Biochemist: The starting design is a 64-residue minibinder against a sugar phosphate isomerase/epimerase family protein from an unclassified Mesorhizobium.

Target: MPRTISVSTALFDGYSMELAIGEIALAGAIHVEPAFIRGYVDFEEGMFTTTNASRLRATAEAAGLGIKAVSAHLDLSGPDAVDALSRRIAFAAGLGASSLITNAGPMTKRAGIRKAIDAVLPRLEQSGVALALENPGHGRGDLLGNARM

Starting design: MRIVHIPRYDLKPGDDLDEVLDDLAARYADDPGILSITVTSPEAAAELRAAGRPERLRRLRKAA

This is the structural model for those sequences.
Amino acid sequence: MPRTISVSTALFDGYSMELAIGEIALAGAIHVEPAFIRGYVDFEEGMFTTTNASRLRATAEAAGLGIKAVSAHLDLSGPDAVDALSRRIAFAAGLGASSLITNAGPMTKRAGIRKAIDAVLPRLEQSGVALALENPGHGRGDLLGNARM
Amino acid sequence: MRIVHIPRYDLKPGDDLDEVLDDLAARYADDPGILSITVTSPEAAAELRAAGRPERLRRLRKAA
Repeated sequence: MPRTISVSTALFDGYSMELAIGEIALAGAIHVEPAFIRGYVDFEEGMFTTTNASRLRATAEAAGLGIKAVSAHLDLSGPDAVDALSRRIAFAAGLGASSLITNAGPMTKRAGIRKAIDAVLPRLEQSGVALALENPGHGRGDLLGNARM
Repeated sequence: MRIVHIPRYDLKPGDDLDEVLDDLAARYADDPGILSITVTSPEAAAELRAAGRPERLRRLRKAA
């Protein structure tokens, strides 16, 4: 299985998605991770459509980049989590991504988070998209031995 | 499996993205899956953007 090293567009917060993708390609990356994370990137919930996925996929392909993962964070403990997560799964599938990355939510709401994940398992299976969960606000880490690992 | 782990490398001040890409690719050559490069430090992000943009713009102009 080939290794995928993806570079997050969060590196270029404040730039258009097109400019971020261009800079990542010029750095020598061959995979990009589009990032939709509150606090780093402005976006509307309505952007998670198959049309927008196709446009973004085409932009990455034109720059010579593949998409294997997308970050589209949400609080999985919220009341709309199942619908919001379902839209993100379809968006990730439209990108051709194999993984969707999101925050899980507060650990005190673990049961609600698990319920939302259980509700979307059939969508994950049908789409072939895997879910990757991150802890909130703890994206500091170094694969070289940092505690995040 | 539908729930996975994606390791992250968080860029630090002074990191060169090209070098990090090469180092991680070599280090994890035999580890299938996805590894993500991101940034959480505003200082590191500002340094990377400042260091990369003028150089890349110069390269694009020369190629044209």

How does it sit?

Structural biologist: The structures and outcomes here are all computed predictions about the interface, not measurements. Binder residues G33, L35 and I37 pair through backbone hydrogen bonds with the target strand from T4 to S8. The binder's first helix lays L17 and L21 against target V7 and A27, its N-terminal loop follows target A130 to A132, and its later helices reach target F12, E23 and L26.

Biochemist: With that as the baseline, what does L21→I/D31→E do?

Structural biologist: Binder L21 rests against target V7, A27 and A29, while loop residue D31 forms a salt bridge with target R3. The modelled interaction gets much stronger, and this variant becomes the baseline. I21 keeps the same neighbours and E31 keeps the bridge. A branched shape or longer acid may fit better, but the contacts hardly explain so large a gain.

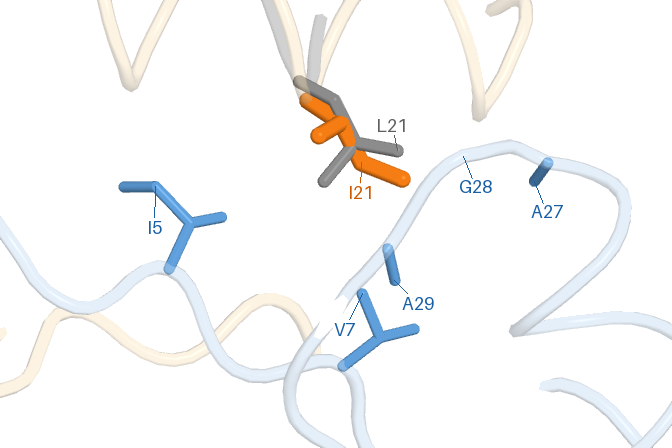
Binder L21→I beside target V7, A27 and A29, with the old side chain gray, the new one orange and target residues blue. These views use one predicted model apiece and draw its polar contacts as dashes; the text counts only contacts that most of the models share.

Biochemist: What about T38→H/R56→S?

Structural biologist: T38, in the binder's pairing strand, grazes target S8, A10 and L11, and R56 in the third helix leans on target E23. The pair is predicted to diminish binding. H38 remains peripheral, while S56 hydrogen-bonds to target E23. Serine may be a poorer partner for that acid than a long, positive side chain.

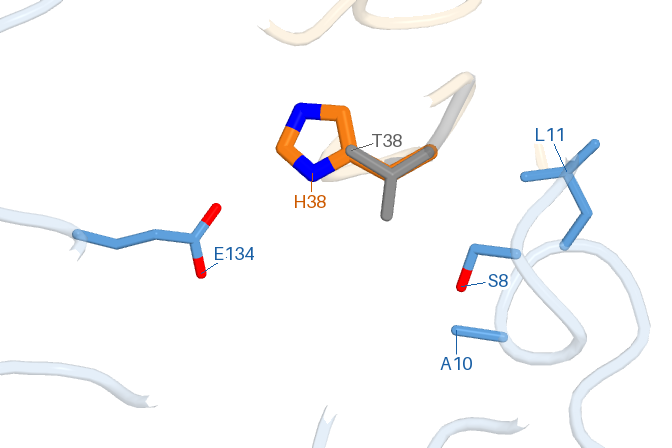
Binder T38→H near target S8, A10 and L11.

Biochemist: And L17→G/R49→L?

Structural biologist: Binder L17 covers target V7, L11 and A27. R49, in the second helix, meets target Y15 and hydrogen-bonds to the backbone of target D13. Predicted binding falls sharply, with no reliable placement of the binder. Glycine removes a hydrophobic side chain and may loosen the helix, while leucine cannot supply arginine's hydrogen bond.

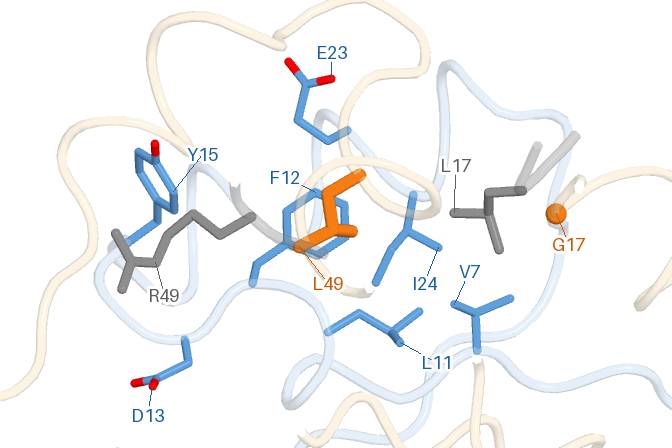
Binder L17→G/R49→L, overlaid on the earlier pose, with target V7, L11, D13 and Y15.

Biochemist: How does R8→L/R49→F fare?

Structural biologist: R8, in the binder's first strand, forms salt bridges with target E33 and E134 and touches I101; binder R49 meets target D13 and Y15. The modelled interaction gets much weaker. L8 now contacts target R140, and F49 retains target Y15 without the hydrogen bond. Lost polar contacts could be responsible, though the mutations cannot be separated.

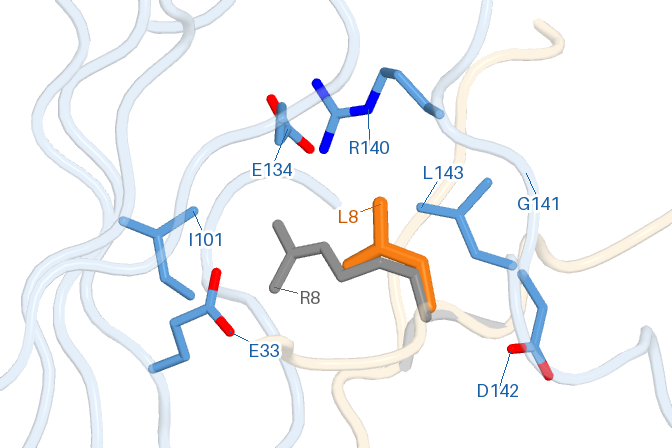
Binder R8→L among target E33, I101, E134 and R140.

Biochemist: What happens with D10→T/R27→V?

Structural biologist: Binder D10, in the first strand, only brushes target G139, and R27 in the first helix has no consistent partner. Binding is predicted to weaken. T10 skims target H138 and G139, V27 reaches target A147, and binder L57 gains target F12. These contacts do not explain the decline.

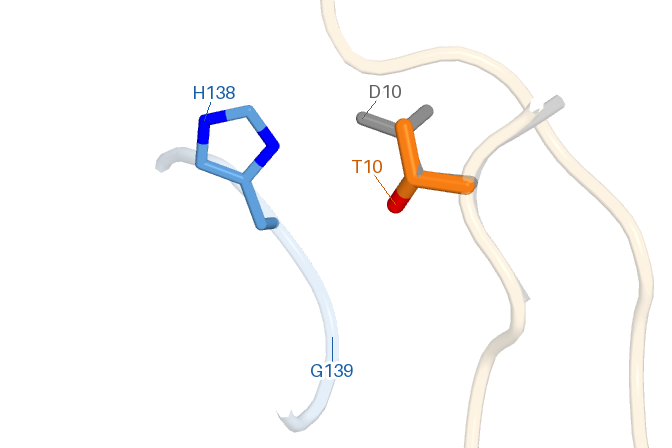
Binder D10→T beside target H138 and G139.

Biochemist: And I37→Q/R49→Y?

Structural biologist: Binder I37 lies against target I5 and V7 while its backbone pairs with S6 and S8; binder R49 engages target D13 and Y15. This variant is predicted to diminish binding greatly, and its position is uncertain. Glutamine probably suits that hydrophobic patch poorly, although losing the arginine may also matter.

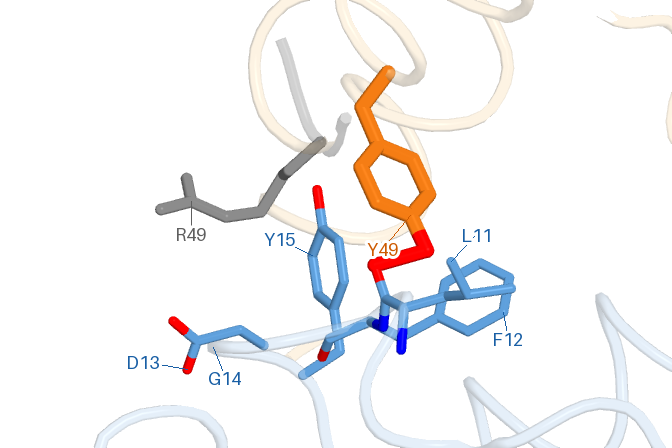
Binder R49→Y near target F12, D13 and Y15.

Biochemist: What does R8→M/R53→F do?

Structural biologist: Binder R8 bridges to target E33 and E134, whereas loop residue R53 has no steady contact. The modelled interaction gets stronger, and both mutations join the baseline. F53 settles against target F12, while M8 only grazes target E134, G141 and L144. The aromatic contact plausibly helps, though it is not isolated. The R8 salt bridges appear dispensable here, which casts some suspicion on R49→F in the earlier pair.

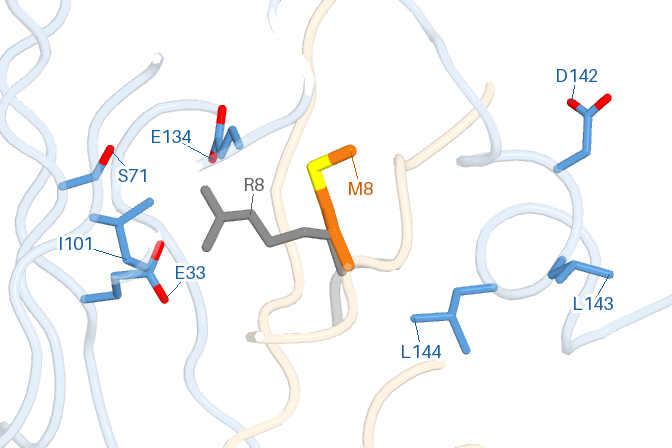
Binder R8→M among target E33, I101, E134 and L144.

Biochemist: What about T40→D alone?

Structural biologist: T40, in the loop after the binder's pairing strand, makes a backbone hydrogen bond to target Y40. The mutation is predicted to boost binding and is carried forward. D40 itself scarcely meets Y40. Elsewhere, binder M8 gains target I101 and E134, and binder L11 meets target L11, while binder T38, A45 and L48 lose contacts. The benefit may therefore come indirectly, from a resettled interface.

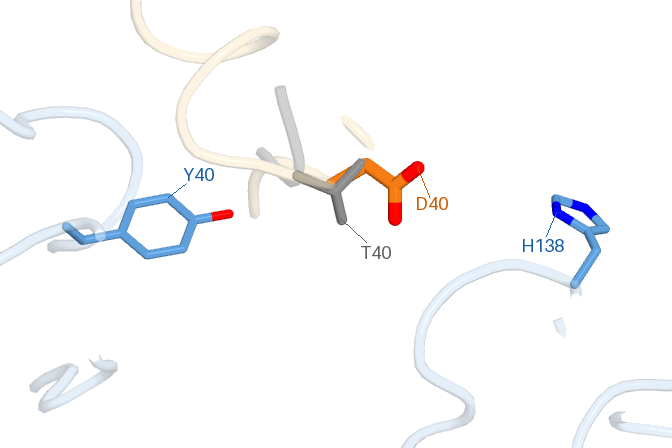
Binder T40→D beside target Y40 and H138.

Biochemist: How about L17→M/Y28→F?

Structural biologist: Both lie in the binder's first helix, L17 against target V7, L11 and A27, and Y28 against target R3. The modelled interaction gets weaker. F28 keeps its partner, while M17 retains target A27 but trades V7 and L11 for F12 and I24. Leucine may fit this patch better, or the tyrosine hydroxyl may matter.

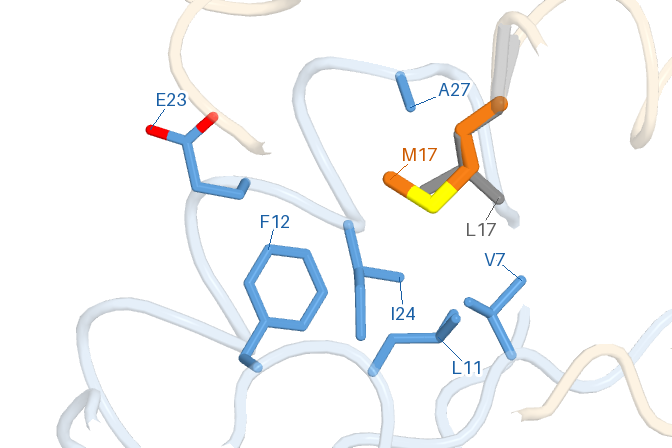
Binder L17→M among target V7, L11, F12, I24 and A27.

Biochemist: And E31→K/R61→L?

Structural biologist: Binder E31 holds the salt bridge to target R3, and R61 in the third helix rests on target L26. Predicted binding drops steeply. K31 makes only glancing contact with target R3, as does L61 with target A27. Placing a positive charge beside arginine is a likely cost, perhaps compounded by leaving target L26.

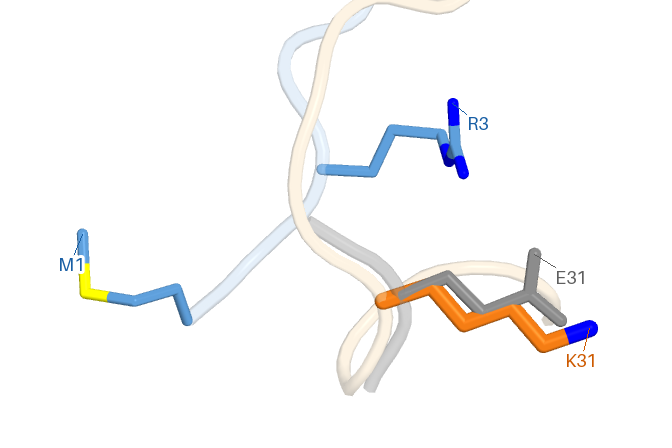
Binder E31→K near target M1 and R3.

Biochemist: What comes of G33→S/L57→R?

Structural biologist: Binder G33, just before the pairing strand, shares a backbone hydrogen bond with target T4. L57 in the third helix skims target E23 and A27. The modelled interaction becomes far weaker. R57 gains a salt bridge to target E23, but S33 loses the backbone bond, and binder E31 and P32 lose contacts with target R3. The loop may need glycine's conformational freedom.

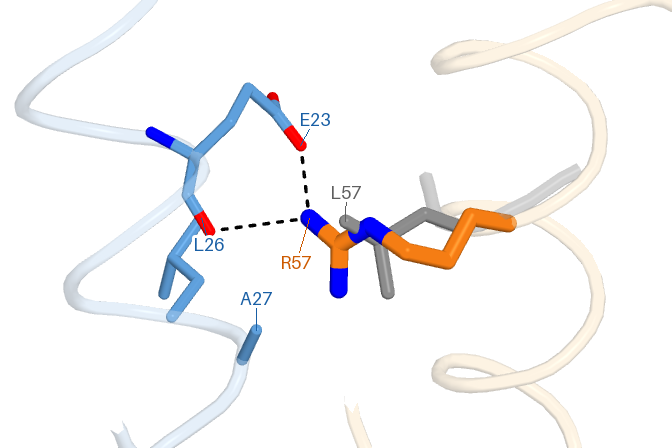
Binder L57→R beside target E23, L26 and A27.

Biochemist: And M1→Q/G33→T?

Structural biologist: The binder's terminal M1 brushes target A130, and G33 bonds to the backbone of target T4. A large loss of binding is predicted. Q1 has no steady partner. T33 hydrogen-bonds to target R3, but the T4 bond disappears, as does binder P32's bond to R3. Both replacements of G33 lose the same pairing, which supports a need for glycine.

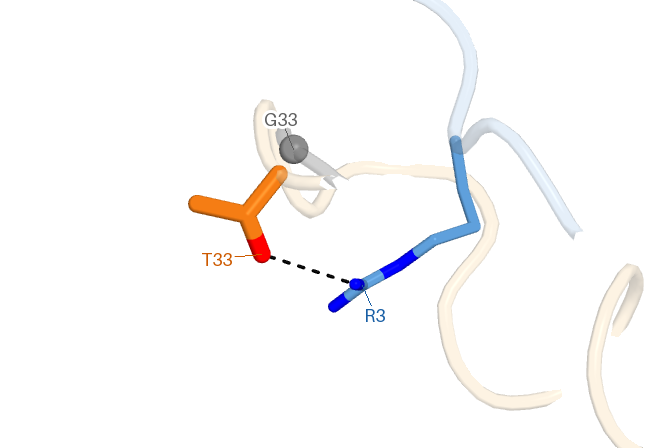
Binder G33→T beside target R3.

Biochemist: What does P32→D/R61→K do?

Structural biologist: The backbone of binder loop residue P32 hydrogen-bonds to target R3, and binder R61 contacts target L26. The pair is predicted to diminish binding severely, leaving no trustworthy arrangement to inspect. Proline may shape the approach to the pairing strand, but the lysine could share the blame.

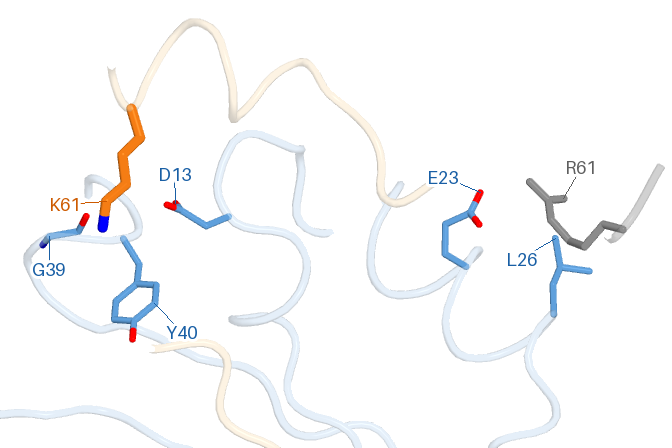
Binder R61→K, overlaid on the earlier pose, with target E23 and L26.

Biochemist: How does L11→F/E31→Y compare?

Structural biologist: Binder L11, in a loop, touches the target's own L11, and binder E31 pairs with target R3. Here the modelled interaction is much weaker. The binder shifts: F11 finds no stable contact, Y31 only grazes target P2 and R3, and binder L17 leaves target V7 and A27. Binder D10 also approaches the like-charged target E134. Added bulk and the missing salt bridge could both contribute.

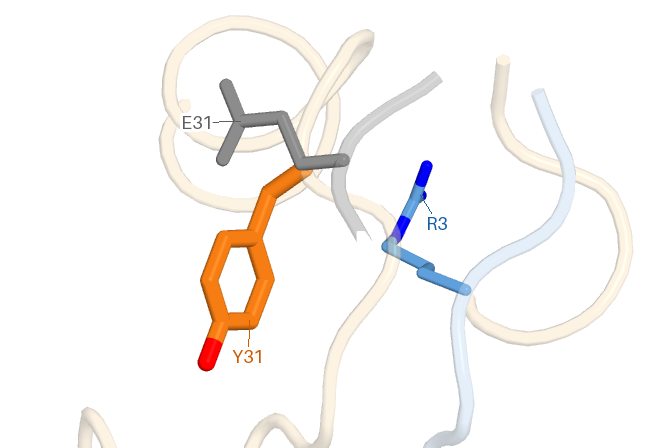
Binder E31→Y beside target R3.

Biochemist: What about L17→W/S41→Y?

Structural biologist: Binder L17 sits on target V7, L11 and A27, and loop residue S41 bonds through its backbone to target Y40. Binding is expected to be far weaker. Y41 preserves that bond. W17 keeps target V7 and A27 and hydrogen-bonds to the A27 backbone, but loses target L11, while binder R49 loses a salt bridge to target D13. Tryptophan may be too bulky here.

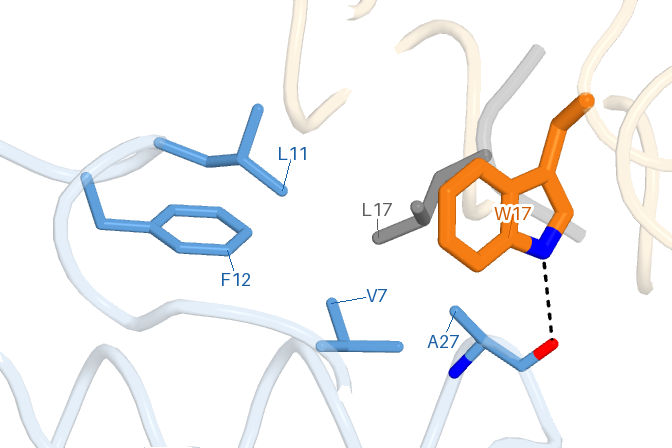
Binder L17→W among target V7, L11, F12 and A27.

Biochemist: And A29→G/P42→L?

Structural biologist: Binder loop residue A29 lightly touches target P2 and R3, while P42 in the second helix nestles against target G39 and Y40. The modelled interaction weakens greatly, and no dependable binding geometry emerges. Both mutations add backbone freedom, which might unsettle the segments flanking the pairing strand.

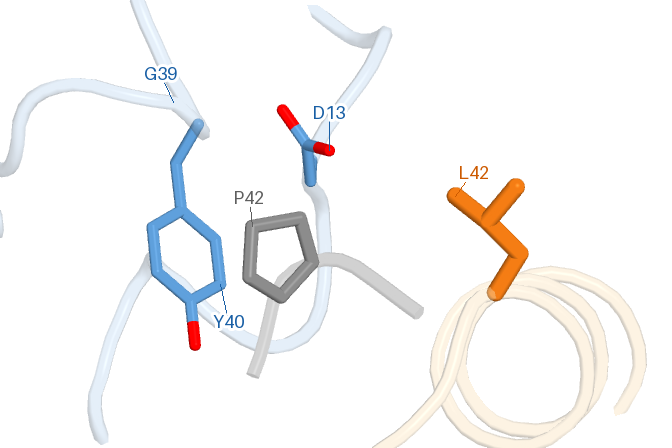
Binder P42→L, overlaid on the earlier pose, with target D13, G39 and Y40.

Biochemist: What happens with A29→E/L35→R?

Structural biologist: Binder A29 skims target P2 and R3. L35, in the pairing strand, lies against target R3 and I5 and bonds to the backbone of T4 and S6. This variant is predicted to diminish binding sharply, and the binder cannot be placed with confidence. An arginine at 35 would plausibly repel target R3 and suit hydrophobic I5 poorly, though E29 may contribute.

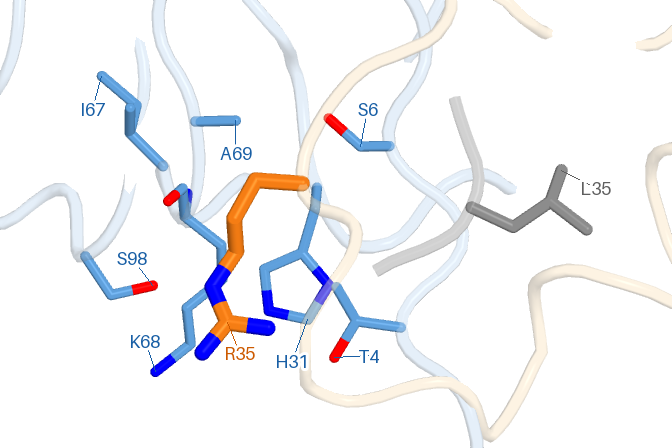
Binder L35→R, overlaid on the earlier pose, with target T4, S6 and K68.

Biochemist: And L17→D alone?

Structural biologist: Binder L17 covers the nonpolar patch of target V7, L11 and A27. With aspartate, the modelled interaction gets far weaker and there is no convincing pose. This loss belongs to one mutation, probably because a short, charged side chain covers the patch poorly and is costly to bury.

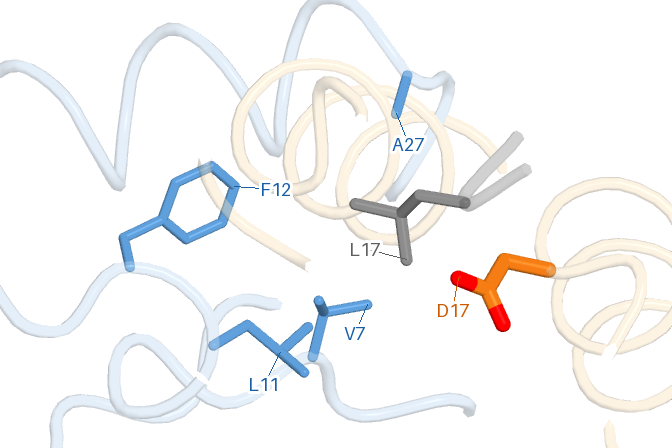
Binder L17→D, overlaid on the earlier pose, with target V7, L11, F12 and A27.

Biochemist: Which design ranks highest overall?

Structural biologist: The one carrying R8→M/L21→I/D31→E/T40→D/R53→F. Its predicted binding is much stronger than the starting design's, and its interface is modelled with confidence.

Final design: MRIVHIPMYDLKPGDDLDEVIDDLAARYADEPGILSITVDSPEAAAELRAAGFPERLRRLRKAA

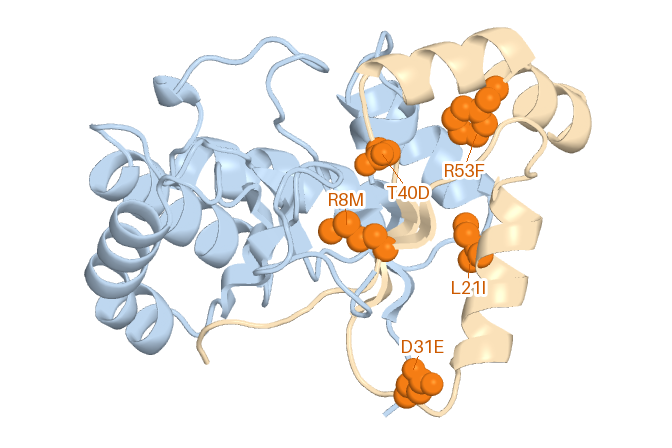
The whole final complex, with the target pale blue, the binder pale orange and side chains that differ from the start as orange spheres.

Biochemist: So what does this target want from a binder?

Structural biologist: The predictions favor backbone pairing along target T4 to S8, entered through binder P32 and G33, with hydrophobic side chains at 35 and 37. They favor medium-sized aliphatic residues over target V7 and A27, namely binder L17 and I21, and an acid at binder 31 facing target R3.

Around that core, the best model sets binder V4, I6 and M8 against the target surface around I101 and A132, an aromatic at 53 against target F12, and arginine at 49 by target D13 and Y15. Near target Y40, it keeps binder P42 and prefers aspartate to threonine at 40.

The predictions argue against charge, glycine or great bulk at binder 17, polar residues at 35 and 37, losing the acid at 31, and replacing G33 or R49. Most of these preferences are inferred from paired mutations; only T40→D and L17→D are seen alone.